# Side-chain replacements in a minibinder against the Laroyevirus tail terminator

The site on the Laroyevirus tail terminator poses a mixed chemical problem. Small nonpolar side chains lie beside glutamines, histidines and glutamates, spread over a helix, short strands and loops. A binder, here a 65-residue minibinder, has to cover the nonpolar surface without leaving the polar groups buried and unpaired.

Target sequence: MTIPETAEITGLQIVQAAIVAAGLGEPGETLFMGREPDSVEQPADLSILVTEQDGDPHFTMGTAVAMEHQNVQVKVRGLVDEYHPAKARAIRIRYTIAALKEHVVHGVRVTDTSPVGNVLHLGPDERGREEFTVNFNIQWEPPYVY

Starting binder sequence: LPTVREIAEELAREYGARPVLMPYRKDGEPRALINLILPKDEKGIQTIYIFDVPLDEAELAALRR

Predicted complex (target, then binder):
Amino acid sequence: MTIPETAEITGLQIVQAAIVAAGLGEPGETLFMGREPDSVEQPADLSILVTEQDGDPHFTMGTAVAMEHQNVQVKVRGLVDEYHPAKARAIRIRYTIAALKEHVVHGVRVTDTSPVGNVLHLGPDERGREEFTVNFNIQWEPPYVY
Amino acid sequence: LPTVREIAEELAREYGARPVLMPYRKDGEPRALINLILPKDEKGIQTIYIFDVPLDEAELAALRR
Repeated sequence: MTIPETAEITGLQIVQAAIVAAGLGEPGETLFMGREPDSVEQPADLSILVTEQDGDPHFTMGTAVAMEHQNVQVKVRGLVDEYHPAKARAIRIRYTIAALKEHVVHGVRVTDTSPVGNVLHLGPDERGREEFTVNFNIQWEPPYVY
Repeated sequence: LPTVREIAEELAREYGARPVLMPYRKDGEPRALINLILPKDEKGIQTIYIFDVPLDEAELAALRR
């Protein structure tokens, strides 16, 4: 069996993998990456969106070692009138990502996962669904490539 | 050519892992993450292999609700 050729794995993919492994979201149903599909009128459960957040253009500290970093945002949107389940999920995600250890990904060594601030409440969306965000700075060593 | 699901299932068998597909779009193009989730080791550390690969539109539709 041939191992498939993969695109580069970055902080975005690292964060989604941790959420999946912890059982905190279902890909394609409650867990999305980059962009949510158009909303359904009555979703069955809260939703989780993992996005790249625009980062500071500063260079990495270790010029001799290729250290990559990315700001990643996780947004949790609850069902209408379900503030506390959405907040609890965001808190669980914050702890899960902050506790990443060693090798969560193949070929990529995660060196730091720092939450940026606390869980933030954004308030309700236009339909009254409460939204929360958690922001992270994810740092990793890219795989060695020749 | 095998589908992404077929590839993931074969890899999962080889790795002894649980496969989980994450469909998404990057710059309008359908893609999938293949997450291969291994059991936690004796120290409680869990290893996940990730592959980010192209996905066709029919497969994307099948993976989303």

All structures and outcomes are computed, not measured, and each effect comes from comparing predicted interfaces. Every design is made from the running best and judged against it. Replacements always refer to the binder.

## Glu10Tyr/Ile48Trp/Tyr49Leu/Ile50Val

In the binder's first helix, Glu10 rests on target Met1. In its third strand, Ile48 contacts target Ala17 and Ala21 and pairs its backbone with Val104 and His106, Tyr49 grazes His106, and Ile50 lies against Ile9, Gln13, Ala17 and Val105.

This design is a far poorer predicted binder than the start and has no reliable pose. Tryptophan may crowd the target helix while valine underfills the neighbouring space, but the four effects cannot be separated.

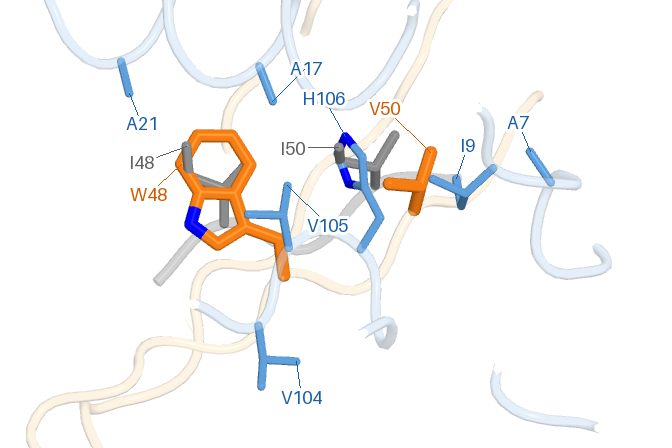
Ile48Trp and Ile50Val near target Ala17, Ala21 and Val105, with old side chains in gray, new ones in orange and target residues in blue. In every panel, a dashed line is a polar contact in that particular model; the description keeps to bonds found in a majority of the models.

## Met22Ser/Arg31Met/Asn35Gln/Asp52Phe

Met22, in the first strand, reaches target Gln16, Pro27, Leu31, Phe32 and Met33. In the second strand, Arg31 brushes target Ala7 and Asn35 hydrogen-bonds to Gln16. Asp52, in the third, bonds to target Gln13 and makes backbone hydrogen bonds at Thr6 and Ala7.

The combination is predicted to bind much more weakly, and its placement is uncertain. Serine offers little nonpolar surface and phenylalanine cannot reproduce aspartate's side-chain bond, so several losses may add up.

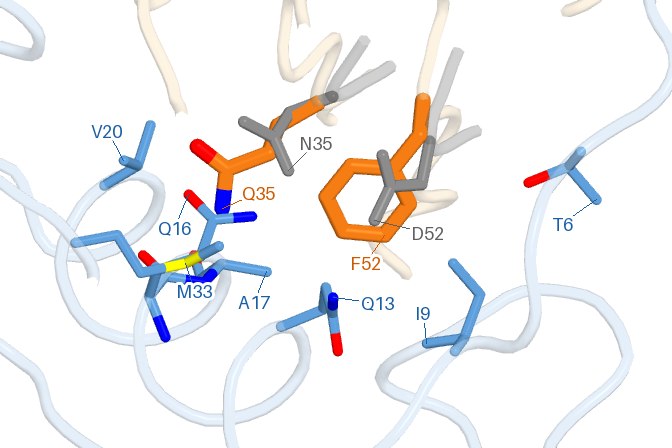
Asp52Phe and Asn35Gln, laid onto the earlier pose, with target Thr6, Gln13 and Gln16.

## Arg64Tyr

Arg64, in the loop at the binder's C-terminus, makes only glancing contact with target Gly28, Arg35 and Pro37.

The replacement is predicted to be advantageous, and this design becomes the running best. Tyr64 settles against target Gly28, Phe32 and Pro37. Elsewhere, binder Asp52 gains a backbone hydrogen bond with target Glu5, and binder Met22 loses contact with Phe32. A flat ring probably suits this glycine, phenylalanine and proline surface better than a flexible charged chain, and it also removes a positive charge from beside target Arg35.

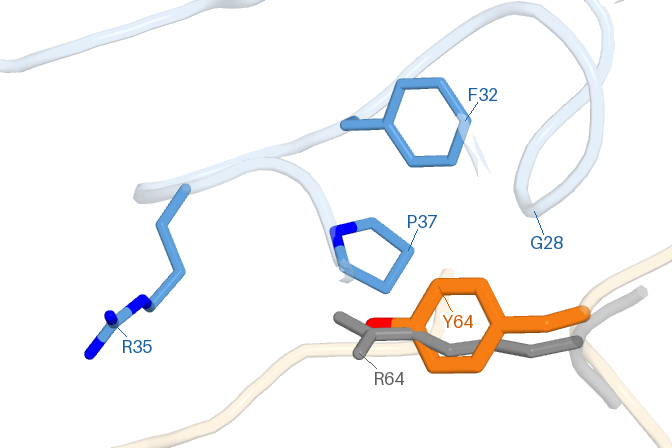
Arg64Tyr with target Gly28, Phe32, Arg35 and Pro37.

## Ile37Asn

Ile37, in the second strand, sits against Ala21 of the target helix.

The asparagine design is expected to be a much weaker binder. Asn37 only skims target Ala17 and Ala21. Alanine side chains offer an amide no hydrogen-bond partner, so nonpolar contact is probably lost with nothing gained in return.

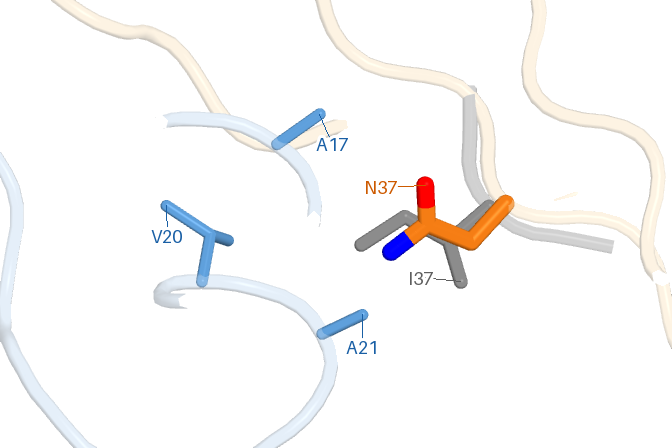
Ile37Asn with target Ala17, Val20 and Ala21.

## Lys26Arg/Leu33Val/Ile37Glu/Ile45Thr

Lys26, in the first strand, is in slight contact with target Glu8, as is the loop residue Ile45 with target Glu102, His103 and Val104. In the second strand, Leu33 lies on target Gln13, Gln16 and Met33, and Ile37 on Ala21.

Together these replacements are predicted to be highly damaging, leaving no dependable pose. A charge at position 37 is a plausible cause, given the asparagine result, although the shorter reach of Val33 may also matter.

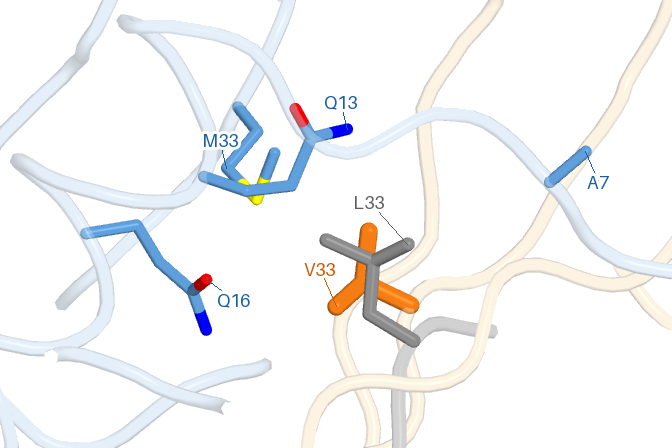
Leu33Val with target Gln13, Gln16 and Met33.

## Lys43Arg

Lys43 lies in a binder loop and has no persistent contact with the target.

The replacement is predicted to be tolerated, with essentially no change, and the running best keeps its lysine. Arg43 also stays clear of the target, as might be expected when one positive side chain replaces another outside the interface.

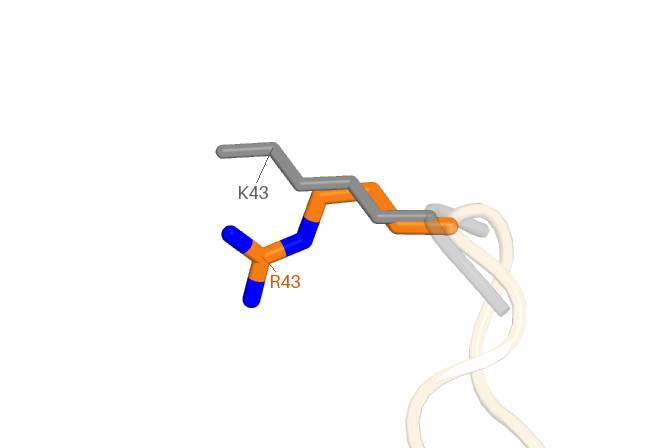
Lys43Arg, with no target residue near enough to be drawn.

## Leu38Val/Lys43Arg/Gln46Leu/Ile48Thr

The loop residues Leu38 and Lys43 make no lasting contact with the target. In the third strand, Gln46 forms a backbone hydrogen bond with target Val104, while Ile48 touches Ala17 and pairs its backbone with Val104 and His106.

This design is a better predicted binder, and all four replacements join Tyr64 in the running best. Leu46 fits against target Ala21 and His103, and its backbone now bonds to Glu102 as well as Val104. Thr48 keeps the backbone pairing, and both touches and hydrogen-bonds to His103. Val38 and Arg43 remain out of contact.

The gain probably arises in the strand, where leucine adds nonpolar cover and threonine combines a strand-favoring branched shape with a hydroxyl for the histidine. Neither is tested alone, so neither can take the credit.

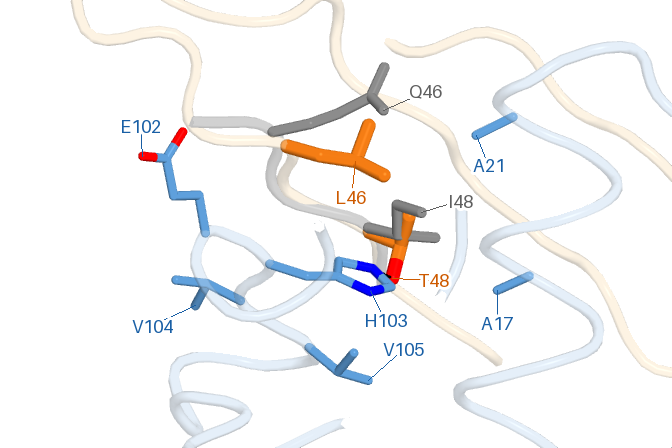
Gln46Leu and Ile48Thr with target Ala21, Glu102, His103 and Val104.

## Asn35Gly

Asn35 projects from the second strand and hydrogen-bonds to Gln16 on the target helix.

With glycine here, the design is predicted to bind far more weakly, and no pose emerges with confidence. Removing the side chain removes the amide that pairs with Gln16. Glycine also tends to destabilize strands, so the cost may involve the binder's fold as well.

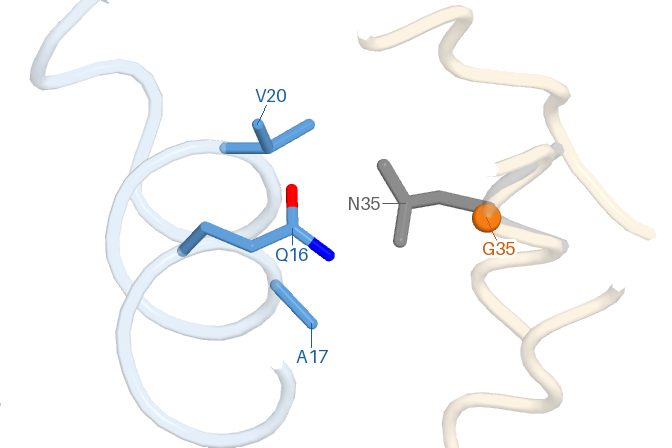
Asn35Gly, laid onto the earlier pose, with target Gln16, Ala17 and Val20.

## Met22Trp

In the running best, Met22 nestles among target Gln16, Pro27, Leu31 and Met33.

Tryptophan is predicted to be severely damaging, and the complex has no well-defined arrangement. Methionine can bend to follow an irregular hollow, whereas a rigid double ring probably cannot fit it. Nonpolar character alone appears insufficient here.

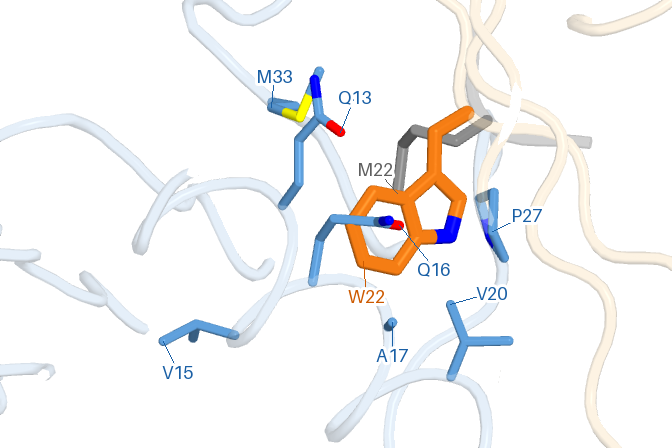
Met22Trp, laid onto the earlier pose, with target Gln16, Pro27 and Met33.

## Arg18Pro

Arg18, in the first strand, lightly touches target Val20 and Ala21.

Predicted binding is about the same, and the replacement is not carried forward. Pro18 has no stable contact with the target, while binder Met22 regains its contact with target Phe32. The arginine seems to contribute little, and this position appears to accept proline's constrained backbone.

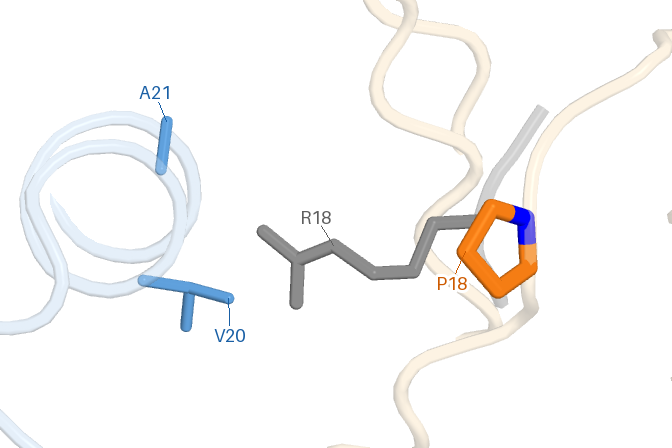
Arg18Pro with target Val20 and Ala21.

## Val20Ile

The binder's Val20, in the first strand, lies against the target's Val20 and Pro27.

The isoleucine design is a poorer predicted binder. Ile20 touches the same two residues, so the contacts do not explain the decline. The extra carbon may be too much for a space that valine already fills.

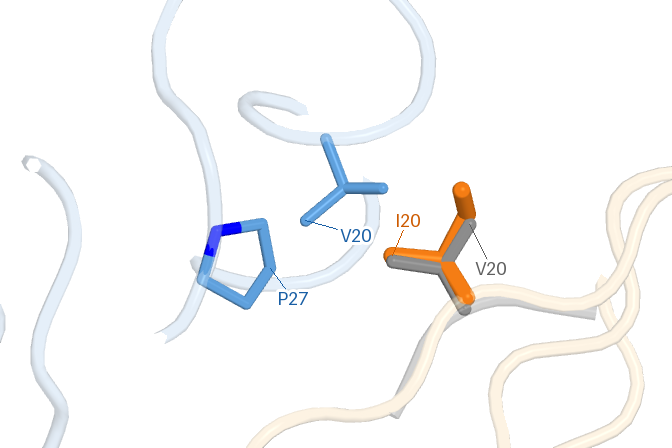
Binder Val20Ile with target Val20 and Pro27.

## Phe51His

Phe51, in the third strand, lies against target Pro4, Glu5 and Thr6 near the N-terminus, and also against His106.

This design is expected to be a far weaker binder. His51 holds no steady contact and the pose shifts. Binder Leu33 loses contact with target Gln13, and the hydrogen bonds from binder Thr48 to target His103 and from Ile50 to His106 disappear. The phenyl ring probably braces two separate target segments in a way that a smaller, more polar ring cannot.

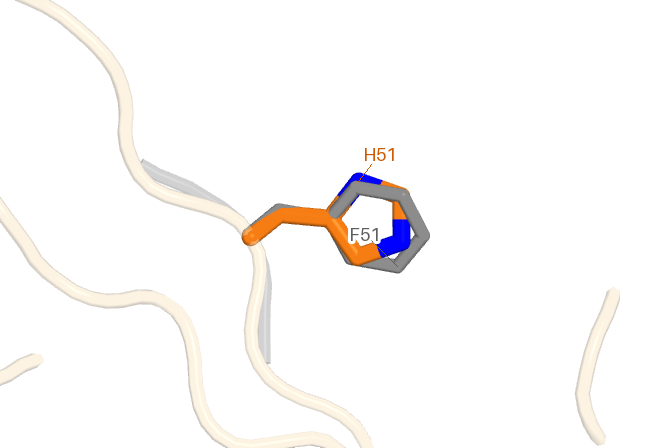
Phe51His, with the old binder laid onto the new pose and no target residue near enough to be drawn.

## Leu33Met

From the middle strand of the binder, Leu33 meets target Gln13, Gln16 and Met33.

The design is predicted to bind much more weakly. The new methionine reaches the same three target residues, so the contacts alone give no reason for so large a loss. Leucine's compact, branched shape may fit more snugly than a longer, more flexible chain.

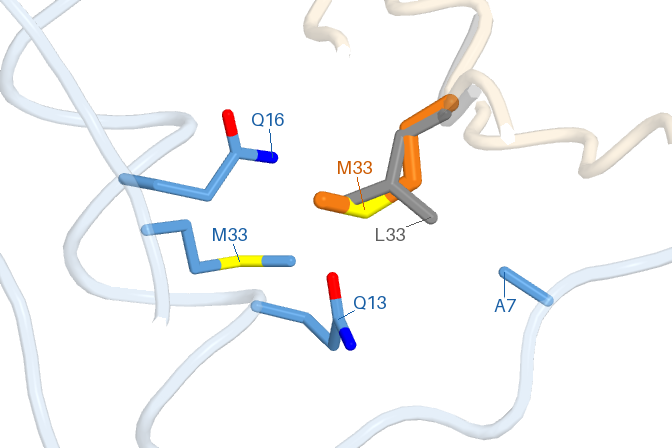
Binder Leu33Met with target Gln13, Gln16 and Met33.

## Leu11His

Leu11, in the first helix, rests on target Pro4.

Histidine makes this a much poorer predicted binder. His11 fails to stay in contact with the target, and binder Thr48 loses its hydrogen bond to target His103. The proline ring probably needs a nonpolar partner, and the second loss suggests that the disturbance spreads along the interface.

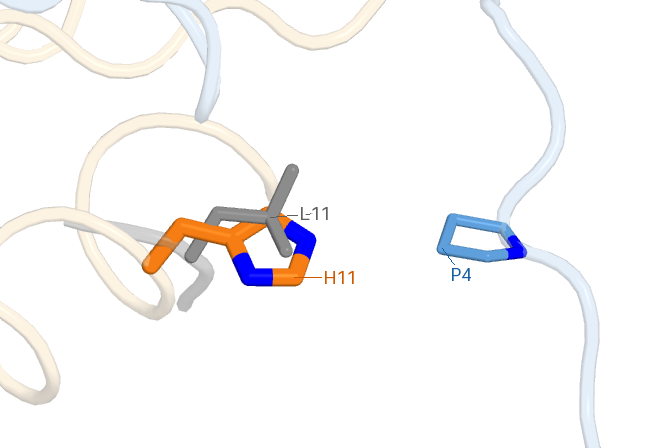
Leu11His with target Pro4.

## Met22Ile/Leu46Arg/Thr48Val/Ile50Val

Met22 contacts target Gln16, Pro27, Leu31 and Met33. Leu46 covers target Ala21 and His103, and Thr48 hydrogen-bonds to His103, with both pairing their backbones to the target strand. Ile50 lies on target Ala7, Gln13 and Val105 and makes backbone hydrogen bonds at Ala7 and His106.

The set is predicted to be strongly damaging, and the binder cannot be placed reliably. Valine lacks the hydroxyl of Thr48, arginine brings charge to a nonpolar contact, and positions 22 and 50 change shape. Any of these could contribute.

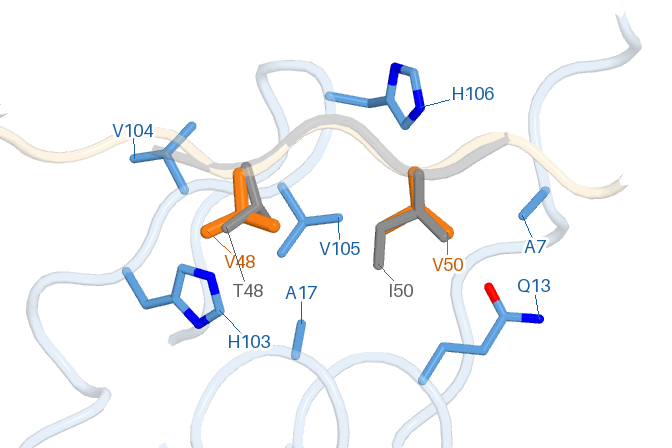
Thr48Val and Ile50Val, laid onto the earlier pose, with target Ala7, Gln13, His103 and Val105.

## Gly44Asn/Leu46Phe/Ile50Asn/Phe51Arg

The loop residue Gly44 just reaches target Glu102. Along the third strand, Leu46 contacts target Ala21 and His103, Ile50 contacts Ala7, Gln13 and Val105, and Phe51 spans Pro4 to Thr6 and His106.

This design is expected to be a much weaker binder, with an unresolved pose. Two neighbouring nonpolar side chains become polar or charged, which probably undermines the strand's packing. Phe51Arg is a suspect in view of the histidine result, but it is not isolated here.

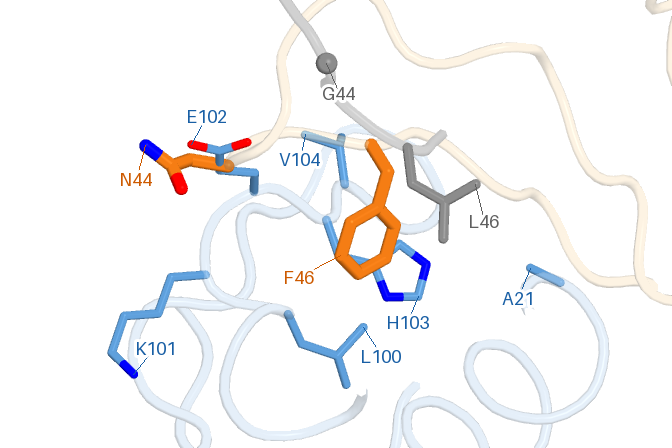
Leu46Phe and Gly44Asn, laid onto the earlier pose, with target Ala21, Glu102 and His103.

## Phe51Met

The replacement removes the Phe51 ring, which contacts target Pro4, Glu5, Thr6 and His106, and puts a flexible nonpolar chain in its place.

The design is predicted to bind far more weakly and yields no trustworthy pose. Histidine keeps a ring and methionine keeps nonpolar character, yet neither substitutes for phenylalanine. The position seems to need a broad, flat face that is also hydrophobic.

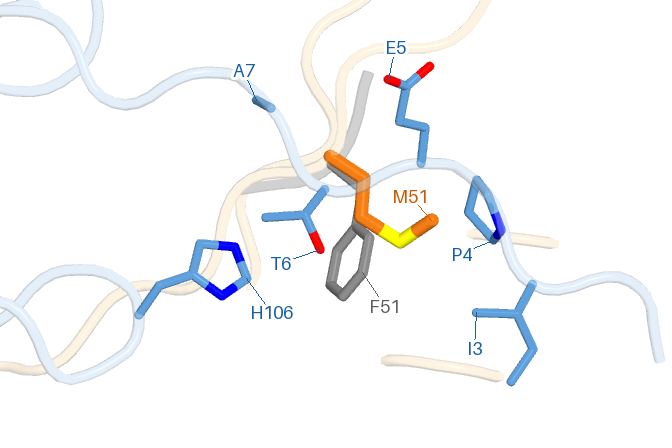
Phe51Met, laid onto the earlier pose, with target Pro4, Glu5, Thr6 and His106.

## Ile37Val/Thr47Asn/Tyr49Val/Leu63Met

In the running best, Ile37 covers target Val20 and Ala21, and Tyr49 lies against target His106. Thr47, in the third strand, grazes target Val104, while Leu63, in the second helix, brushes target Pro27 and Gly28.

The result is a far poorer predicted binder whose position on the target is uncertain. The two valines offer less surface than the residues they replace, and asparagine favors strands less than threonine does. Their individual shares are unknown.

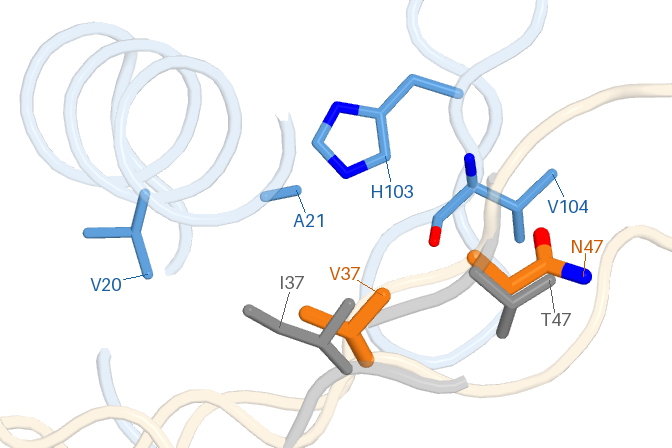
Ile37Val and Thr47Asn, laid onto the earlier pose, with target Val20, Ala21, His103 and Val104.

## The final design and what the target favors

The best design overall carries Leu38Val/Lys43Arg/Gln46Leu/Ile48Thr/Arg64Tyr. It is a far better predicted binder than the start, and its modelled interface is confident.

Final binder sequence: LPTVREIAEELAREYGARPVLMPYRKDGEPRALINLIVPKDERGILTTYIFDVPLDEAELAALYR

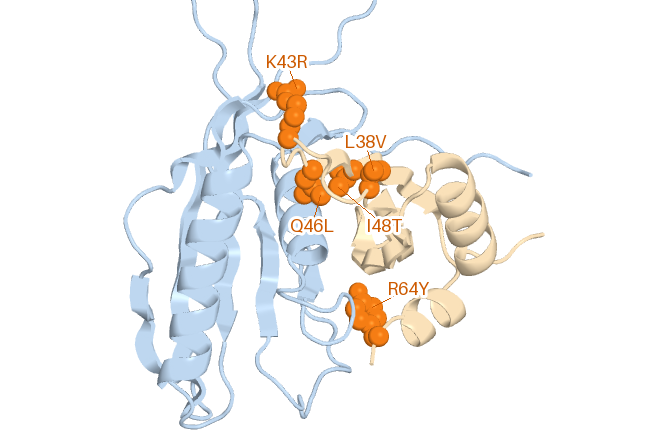
The whole final complex, with the target in pale blue, the binder in pale orange and the side chains that differ from the start as orange spheres.

The predictions favor a binder strand that pairs its backbone with target Glu102, Val104 and His106 and continues on to Glu5 and Ala7. Along it, they favor leucine at binder position 46 together with threonine at 48, which give target His103 both nonpolar cover and a hydrogen bond. Ile50 covers target Val105, although it is never replaced alone. Position 51 calls for phenylalanine's hydrophobic ring, with leucine at 11 sharing the contact on target Pro4.

Across the target helix and the adjoining loop and strand, the predictions favor closely fitted nonpolar side chains: valine at binder position 20, methionine at 22, leucine at 33 and isoleucine at 37. Asn35 supplies an amide for target Gln16. At the edge of the site, tyrosine at 64 is preferred to arginine against target Gly28, Phe32 and Pro37.

The changes that the predictions argue against are polar side chains at binder positions 11, 37 and 51, added bulk at 20 and 22, methionine at 33 or 51, and glycine at 35. Positions 18 and 43, which have little or no contact, accept the replacements tried. Within the interface, even a chemically similar side chain can weaken predicted binding, so shape appears to matter as much as polarity.